User: The target is a bacterial DUF433 domain-containing protein, and the starting design is a 63-residue minibinder.

Target sequence: MVLAVEAPPLRQDAKGGLRVGASRVLVELVIRAFKDGATAETIAQRYPTATLTDIYGVIAYYLRHQPEMEAYMRTREHQAQAVLERLEEHQRDTTELRKRLLARQQPVTV

Starting binder: SKEELDYLLKNFPDEPYYAFKFVAKKYGGEEAKEIAKKLAELYKKLDPDFVDVDEVFKIIFGN

How does the binder sit on the target?

Advisor: Its first two helices lay Y7, Y18 and F22, along with loop residue F12, against a helical stretch of the target bearing A80, V83, L84 and L87. Binder D14 forms salt bridges with target R19 and R24, and binder E15 with target K15 and R76. The fourth helix meets the target around Y47 and T49. All structures and binding effects here, however plausible, are computed rather than measured.

User: After E4->D, E15->Y and Y18->F, does the binder attach better?

Advisor: No, it is predicted to attach less well, so the starting design remains the current lead. The variant has no reliable modelled placement. Binder E15 loses the charge behind its salt bridges, and Y18 the hydroxyl that can bond to target E28. Either could matter, as could shortening binder E4.

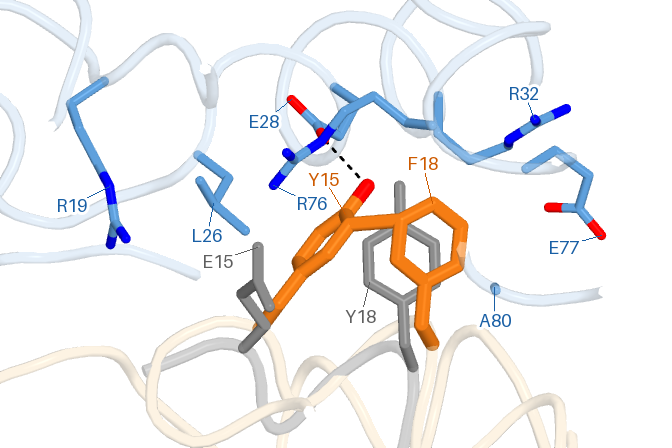
E15->Y and Y18->F near target L26, E28 and R76, with old side chains gray, new ones orange and target residues blue. The close-ups each come from a single predicted structure, whose polar contacts are dashed; the text goes by what most predictions agree on, which may be fewer bonds.

User: Is the effect of F22->L with D52->E enhancing, neutral or detrimental?

Advisor: Strongly enhancing, by prediction, and this becomes the current lead. In the second helix, F22 touched target L84 and L87, whereas L22 settles against A80, V83 and L84. Binder K26 now reaches target L84 and L87 and pairs with E88, perhaps because the smaller leucine leaves room. The longer E52 keeps a hydrogen bond to target T49 and adds packing on V25 and Y47. Either mutation could supply the gain.

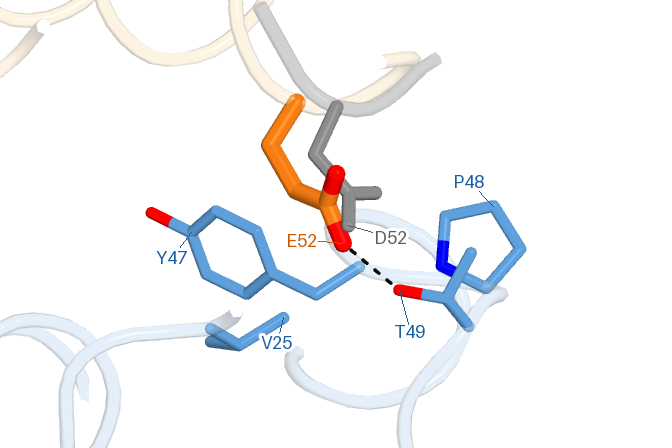
D52->E beside target V25, Y47, P48 and T49.

User: If F12->M and Y18->S were the only differences from the current lead, would binding stay the same?

Advisor: No, predicted binding falls sharply, and neither is kept. Binder F12 covered target A80 and V83, while Y18 lay against target L26, E28, R76 and A80. No dependable arrangement emerges, but losing both rings plausibly hollows out the interface.

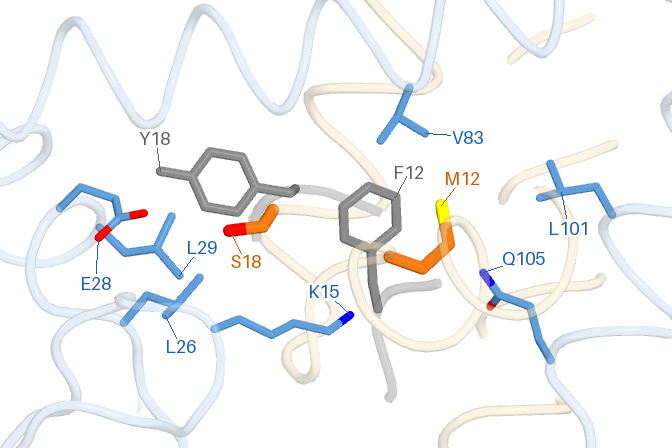
Y18->S and F12->M with target L26, E28 and V83.

User: How do Y7->F, Y18->R and L22->Y change engagement with the target?

Advisor: They weaken it in the predictions, so the current lead stands. Binder R18 forms salt bridges with target E28 and E77, but leaves L26 and sits near the like-charged R76. Binder Y22 trades target A80 and V83 for L87, while F7 adds target R86. Binder K21 also loses its pairing with target E77, so the new salt bridges may not repay what is disturbed.

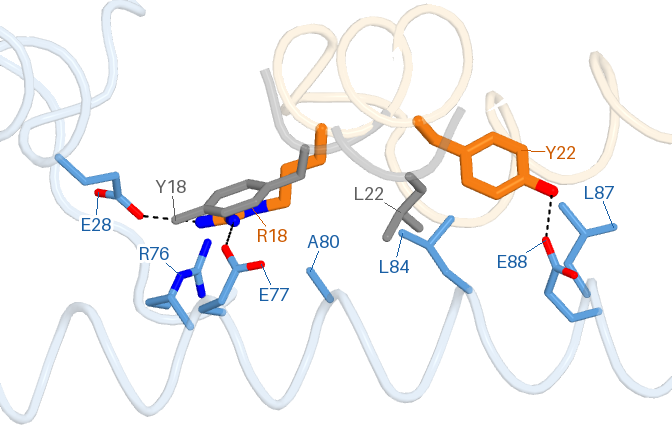
Y18->R and L22->Y among target E28, R76, E77, L84 and L87.

User: Is the variant with Y7->Q and Y18->F a stronger or weaker candidate?

Advisor: Weaker, as modelled, and it is set aside. Binder Q7 keeps target L87 but lets go of V83. Binder F18 retains much of the ring packing, yet cannot hydrogen-bond to target E28. Both losses are plausible causes.

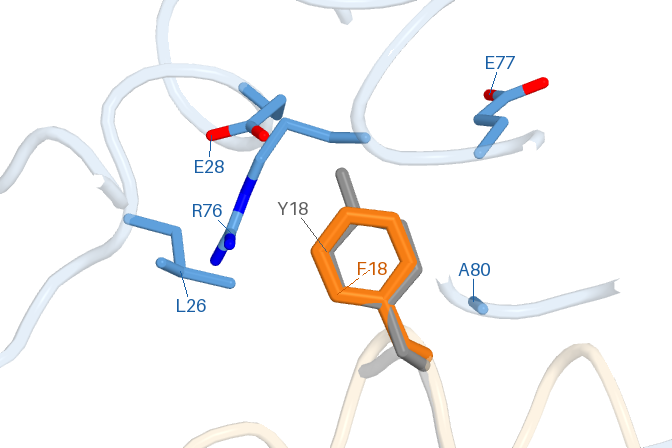
Y18->F amid target L26, E28, R76, E77 and A80.

User: Does the binder attach better after F12->G and E52->L?

Advisor: No, it is expected to attach far less well, and both are dropped. Its position on the target becomes uncertain. Glycine has no side chain to cover target A80 and V83 and may loosen the loop, while leucine cannot reproduce the glutamate's hydrogen bond to target T49.

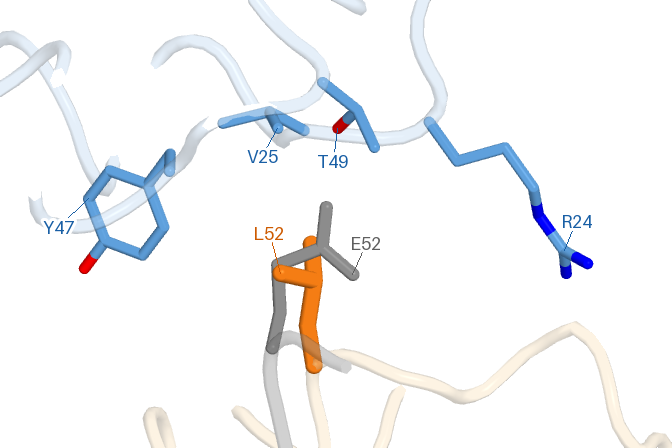
E52->L near target V25, Y47 and T49.

User: How would you classify K25->M with D47->E?

Advisor: Neutral for predicted affinity, so the current lead is unchanged. Binder K25 hydrogen-bonded to target Q81 and touched L84, whereas methionine simply rests against Q81. At binder loop position 47, either acid pairs with target R24, suggesting some freedom in length.

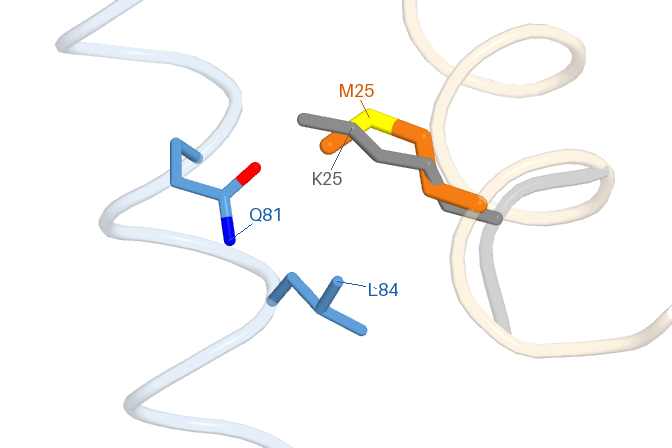
K25->M beside target Q81 and L84.

User: With only Y17->D and Y18->L, would binding remain the same?

Advisor: No, computed binding drops steeply, and the tyrosines stay. These second-helix neighbours together covered target L26, E28, L29, R76 and A80. The variant cannot be placed with confidence, but lost ring surface and a new acid near target E28 are reasonable suspects.

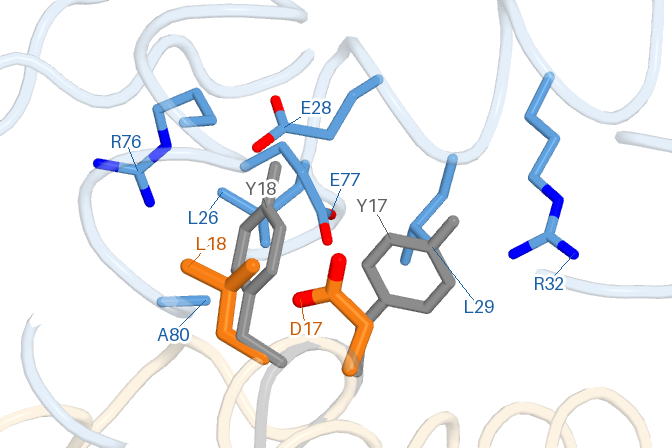
Y18->L and Y17->D with target L26, E28, L29 and R76.

User: What do Y7->F and K21->R do to engagement?

Advisor: They leave predicted engagement about the same and are not adopted. The ring at binder position 7 exchanges target V83 for R86 while keeping L87. Binder R21 preserves the salt bridge to target E77 but lies near the positive R32. Gains and costs may cancel.

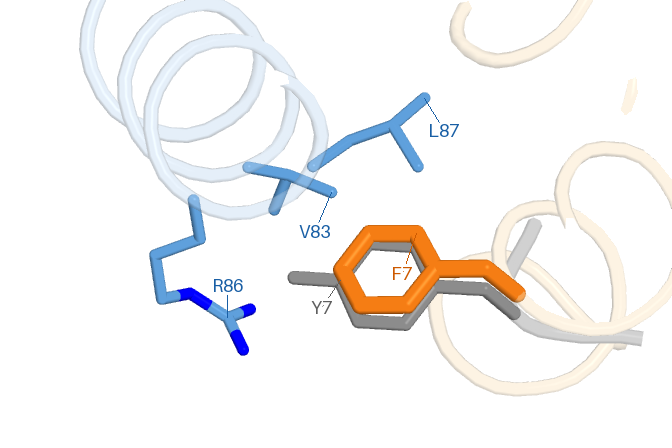
Y7->F beside target V83, R86 and L87.

User: Do F12->V, E52->Y and I59->A make a stronger or weaker candidate?

Advisor: A much weaker one, the predictions suggest, so none is retained. No trustworthy complex is available to explain it. Valine may be too short to replace binder F12 against target A80 and V83, and tyrosine may fit poorly beside target T49. Binder I59 only grazed target R32 and Y47 beforehand.

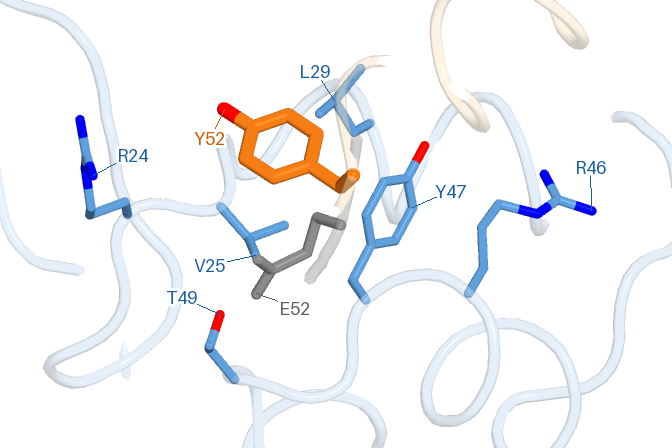
E52->Y near target V25, R46, Y47 and T49.

User: After Y7->F and V56->I, is attachment better?

Advisor: Yes, predicted attachment improves, and both join the current lead. Binder F7 keeps target V83 and L87 and adds R86. In the fourth helix, I56 touches target L29 as valine did, while binder E52 gains target P48 and a bond to the T49 backbone, and binder I59 settles on target Y47. Since Y7->F brought no gain alongside K21->R, the larger isoleucine may contribute, though no variant isolates it.

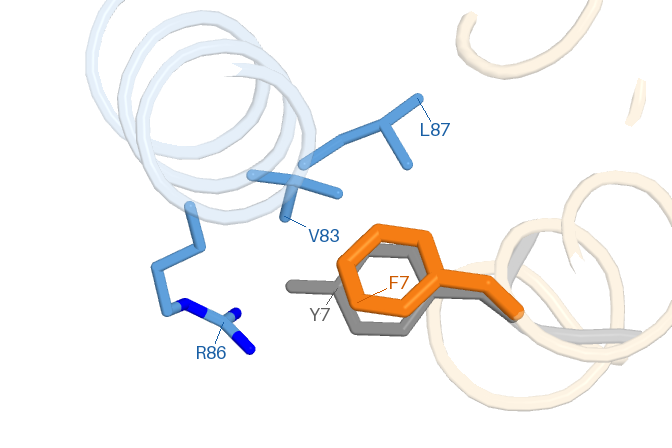
Y7->F against target V83, R86 and L87.

User: Is E4->V alone enhancing, neutral or detrimental?

Advisor: Enhancing, as computed, and it is carried forward. In the first helix, E4 hydrogen-bonded to target Q91, whereas valine just brushes L87 and Q91. A small nonpolar group may suit this edge of the hydrophobic patch, but the contacts do not really explain the gain.

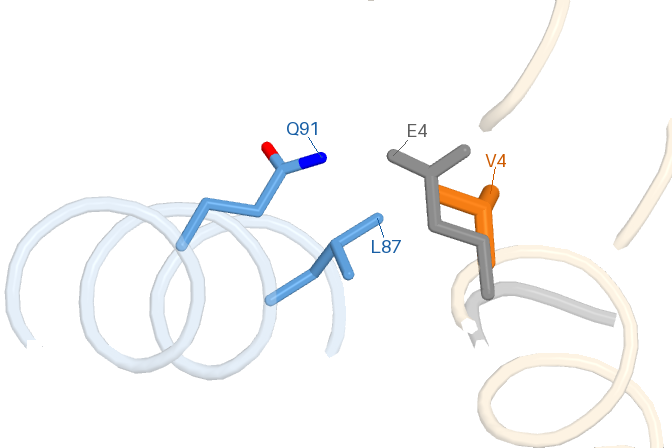
E4->V near target L87 and Q91.

User: If F50->Y were the only change, would binding hold steady?

Advisor: Yes, it is predicted to stay about level, and the current lead keeps F50. Either ring in this binder loop lies against target R24, and the hydroxyl adds no contact here.

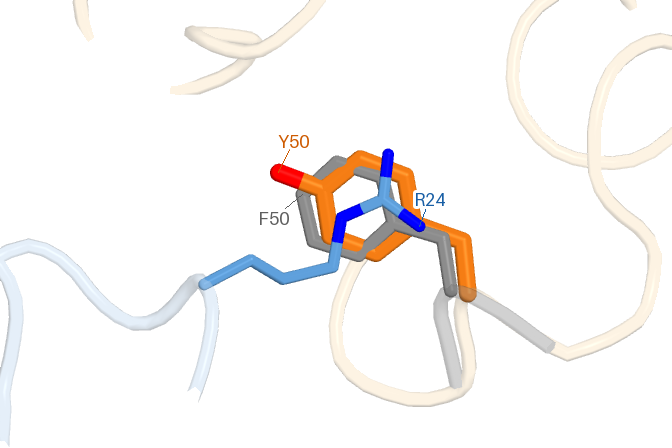
F50->Y beside target R24.

User: How do L46->Y, F50->Y and I59->A together affect engagement?

Advisor: They strengthen modelled engagement, and all three enter the current lead. Binder Y50 now hydrogen-bonds to the backbone of target R24. Where binder I59 leaned on target R32, A59 bonds to it through its own backbone, perhaps because a small side chain allows a closer approach. Binder position 46, in the third helix, has no lasting target contact before or after. F50->Y alone was neutral, so the gain seems to need at least one of its companions.

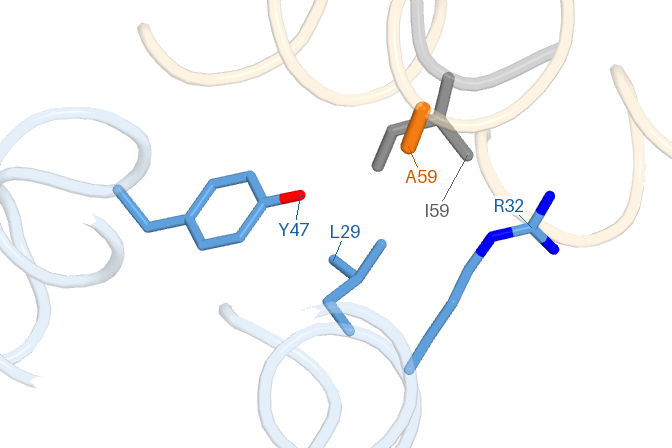
I59->A with target L29, R32 and Y47.

User: Is a variant with F7->Y and A59->N stronger or weaker?

Advisor: Weaker, by prediction, so F7 and A59 stay. Binder Y7 gains packing and a backbone hydrogen bond at target V83 but gives up R86 and H90, and binder N11 loses its bond to target R86. Binder N59 only skims target Y47, without the bond to R32. The new hydrogen bond apparently fails to offset these losses.

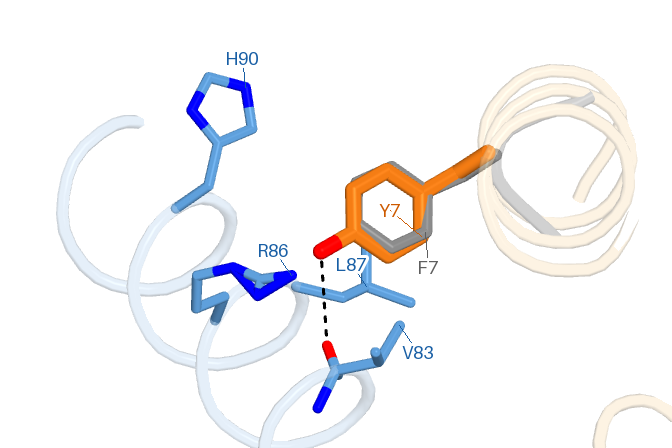
F7->Y among target V83, R86, L87 and H90.

User: Does the binder attach better with E15->G and Y27->R?

Advisor: No, predicted attachment is far poorer, and neither is kept. Glycine gives up the salt bridges to target K15 and R76. Neighbouring binder D14 also loses its backbone bond to target R19 and its pairing with R24, suggesting that the loop shifts. Binder Y27 hardly reached target Q91 and arginine finds no steady partner, so the loop is the likelier cause.

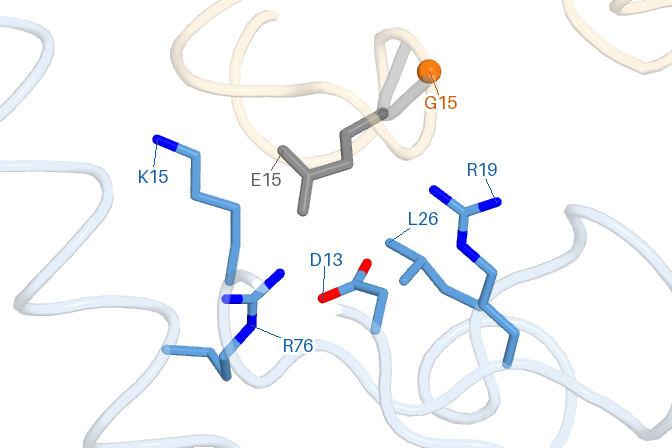
E15->G near target D13, K15, R19 and R76.

User: How would you classify F7->L, F12->M and K21->M?

Advisor: Strongly detrimental to predicted affinity, so the current lead holds. Binder L7 loses target R86, binder M12 leaves target A80 and scarcely reaches V83, and binder M21 cannot form the salt bridge to target E77. Binder D14 again loses bonds to target R19 and R24, so the F12 ring may help position that loop.

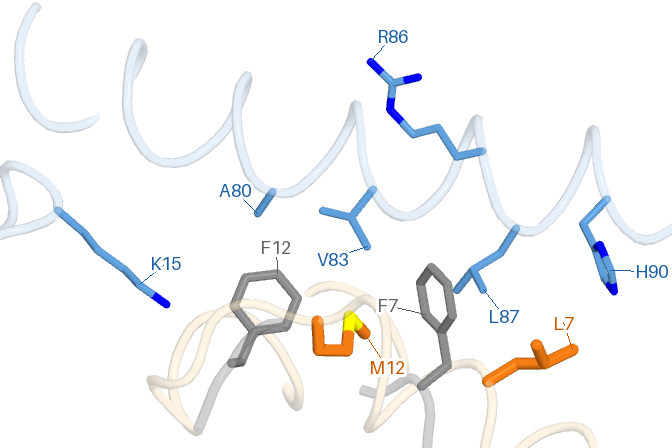
F7->L and F12->M with target A80, V83, R86, L87 and H90.

User: Which design comes out best overall, and what does this target want from a binder?

Advisor: The best carries E4->V, Y7->F, F22->L, L46->Y, F50->Y, D52->E, V56->I and I59->A. It is predicted to bind far better than the start, with a confidently modelled interface.

Final binder: SKEVLDFLLKNFPDEPYYAFKLVAKKYGGEEAKEIAKKLAELYKKYDPDYVEVDEIFKAIFGN

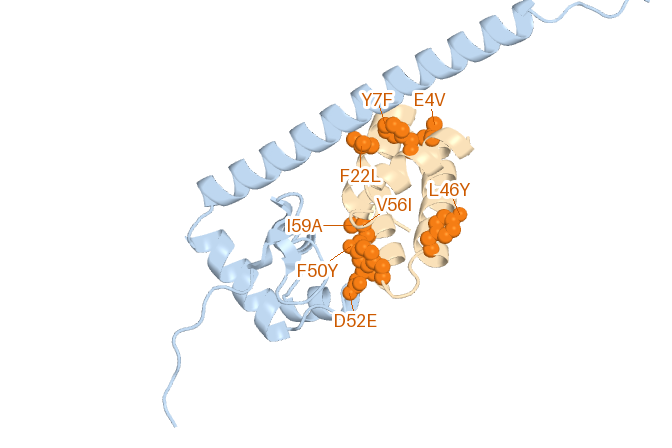
The whole final complex, with the target pale blue, the binder pale orange and side chains that differ from the start as orange spheres.

The predictions favor nonpolar cover for target A80, V83, L84 and L87, supplied by binder V4, F7, F12 and L22. They also favor binder tyrosines at 17 and 18, whose rings cover target L26 while they hydrogen-bond to R32 and E28 respectively.

Around that core, they favor complementary charges: binder D14, E15 and D47 facing the target's K15, R19, R24 and R76, and binder K21 and K26 facing target E77 and E88. In the fourth helix, the preferred combination is a glutamate at 52 reaching target T49, an isoleucine at 56 on target L29 and a small residue at 59 beside target R32, accompanied by binder Y46 and Y50.

They disfavor variants that replace binder F12 or Y18, remove the acid at 15, or put a large uncharged residue at 52. Those mutations always came with others, so these cautions rest on recurring patterns rather than isolated effects.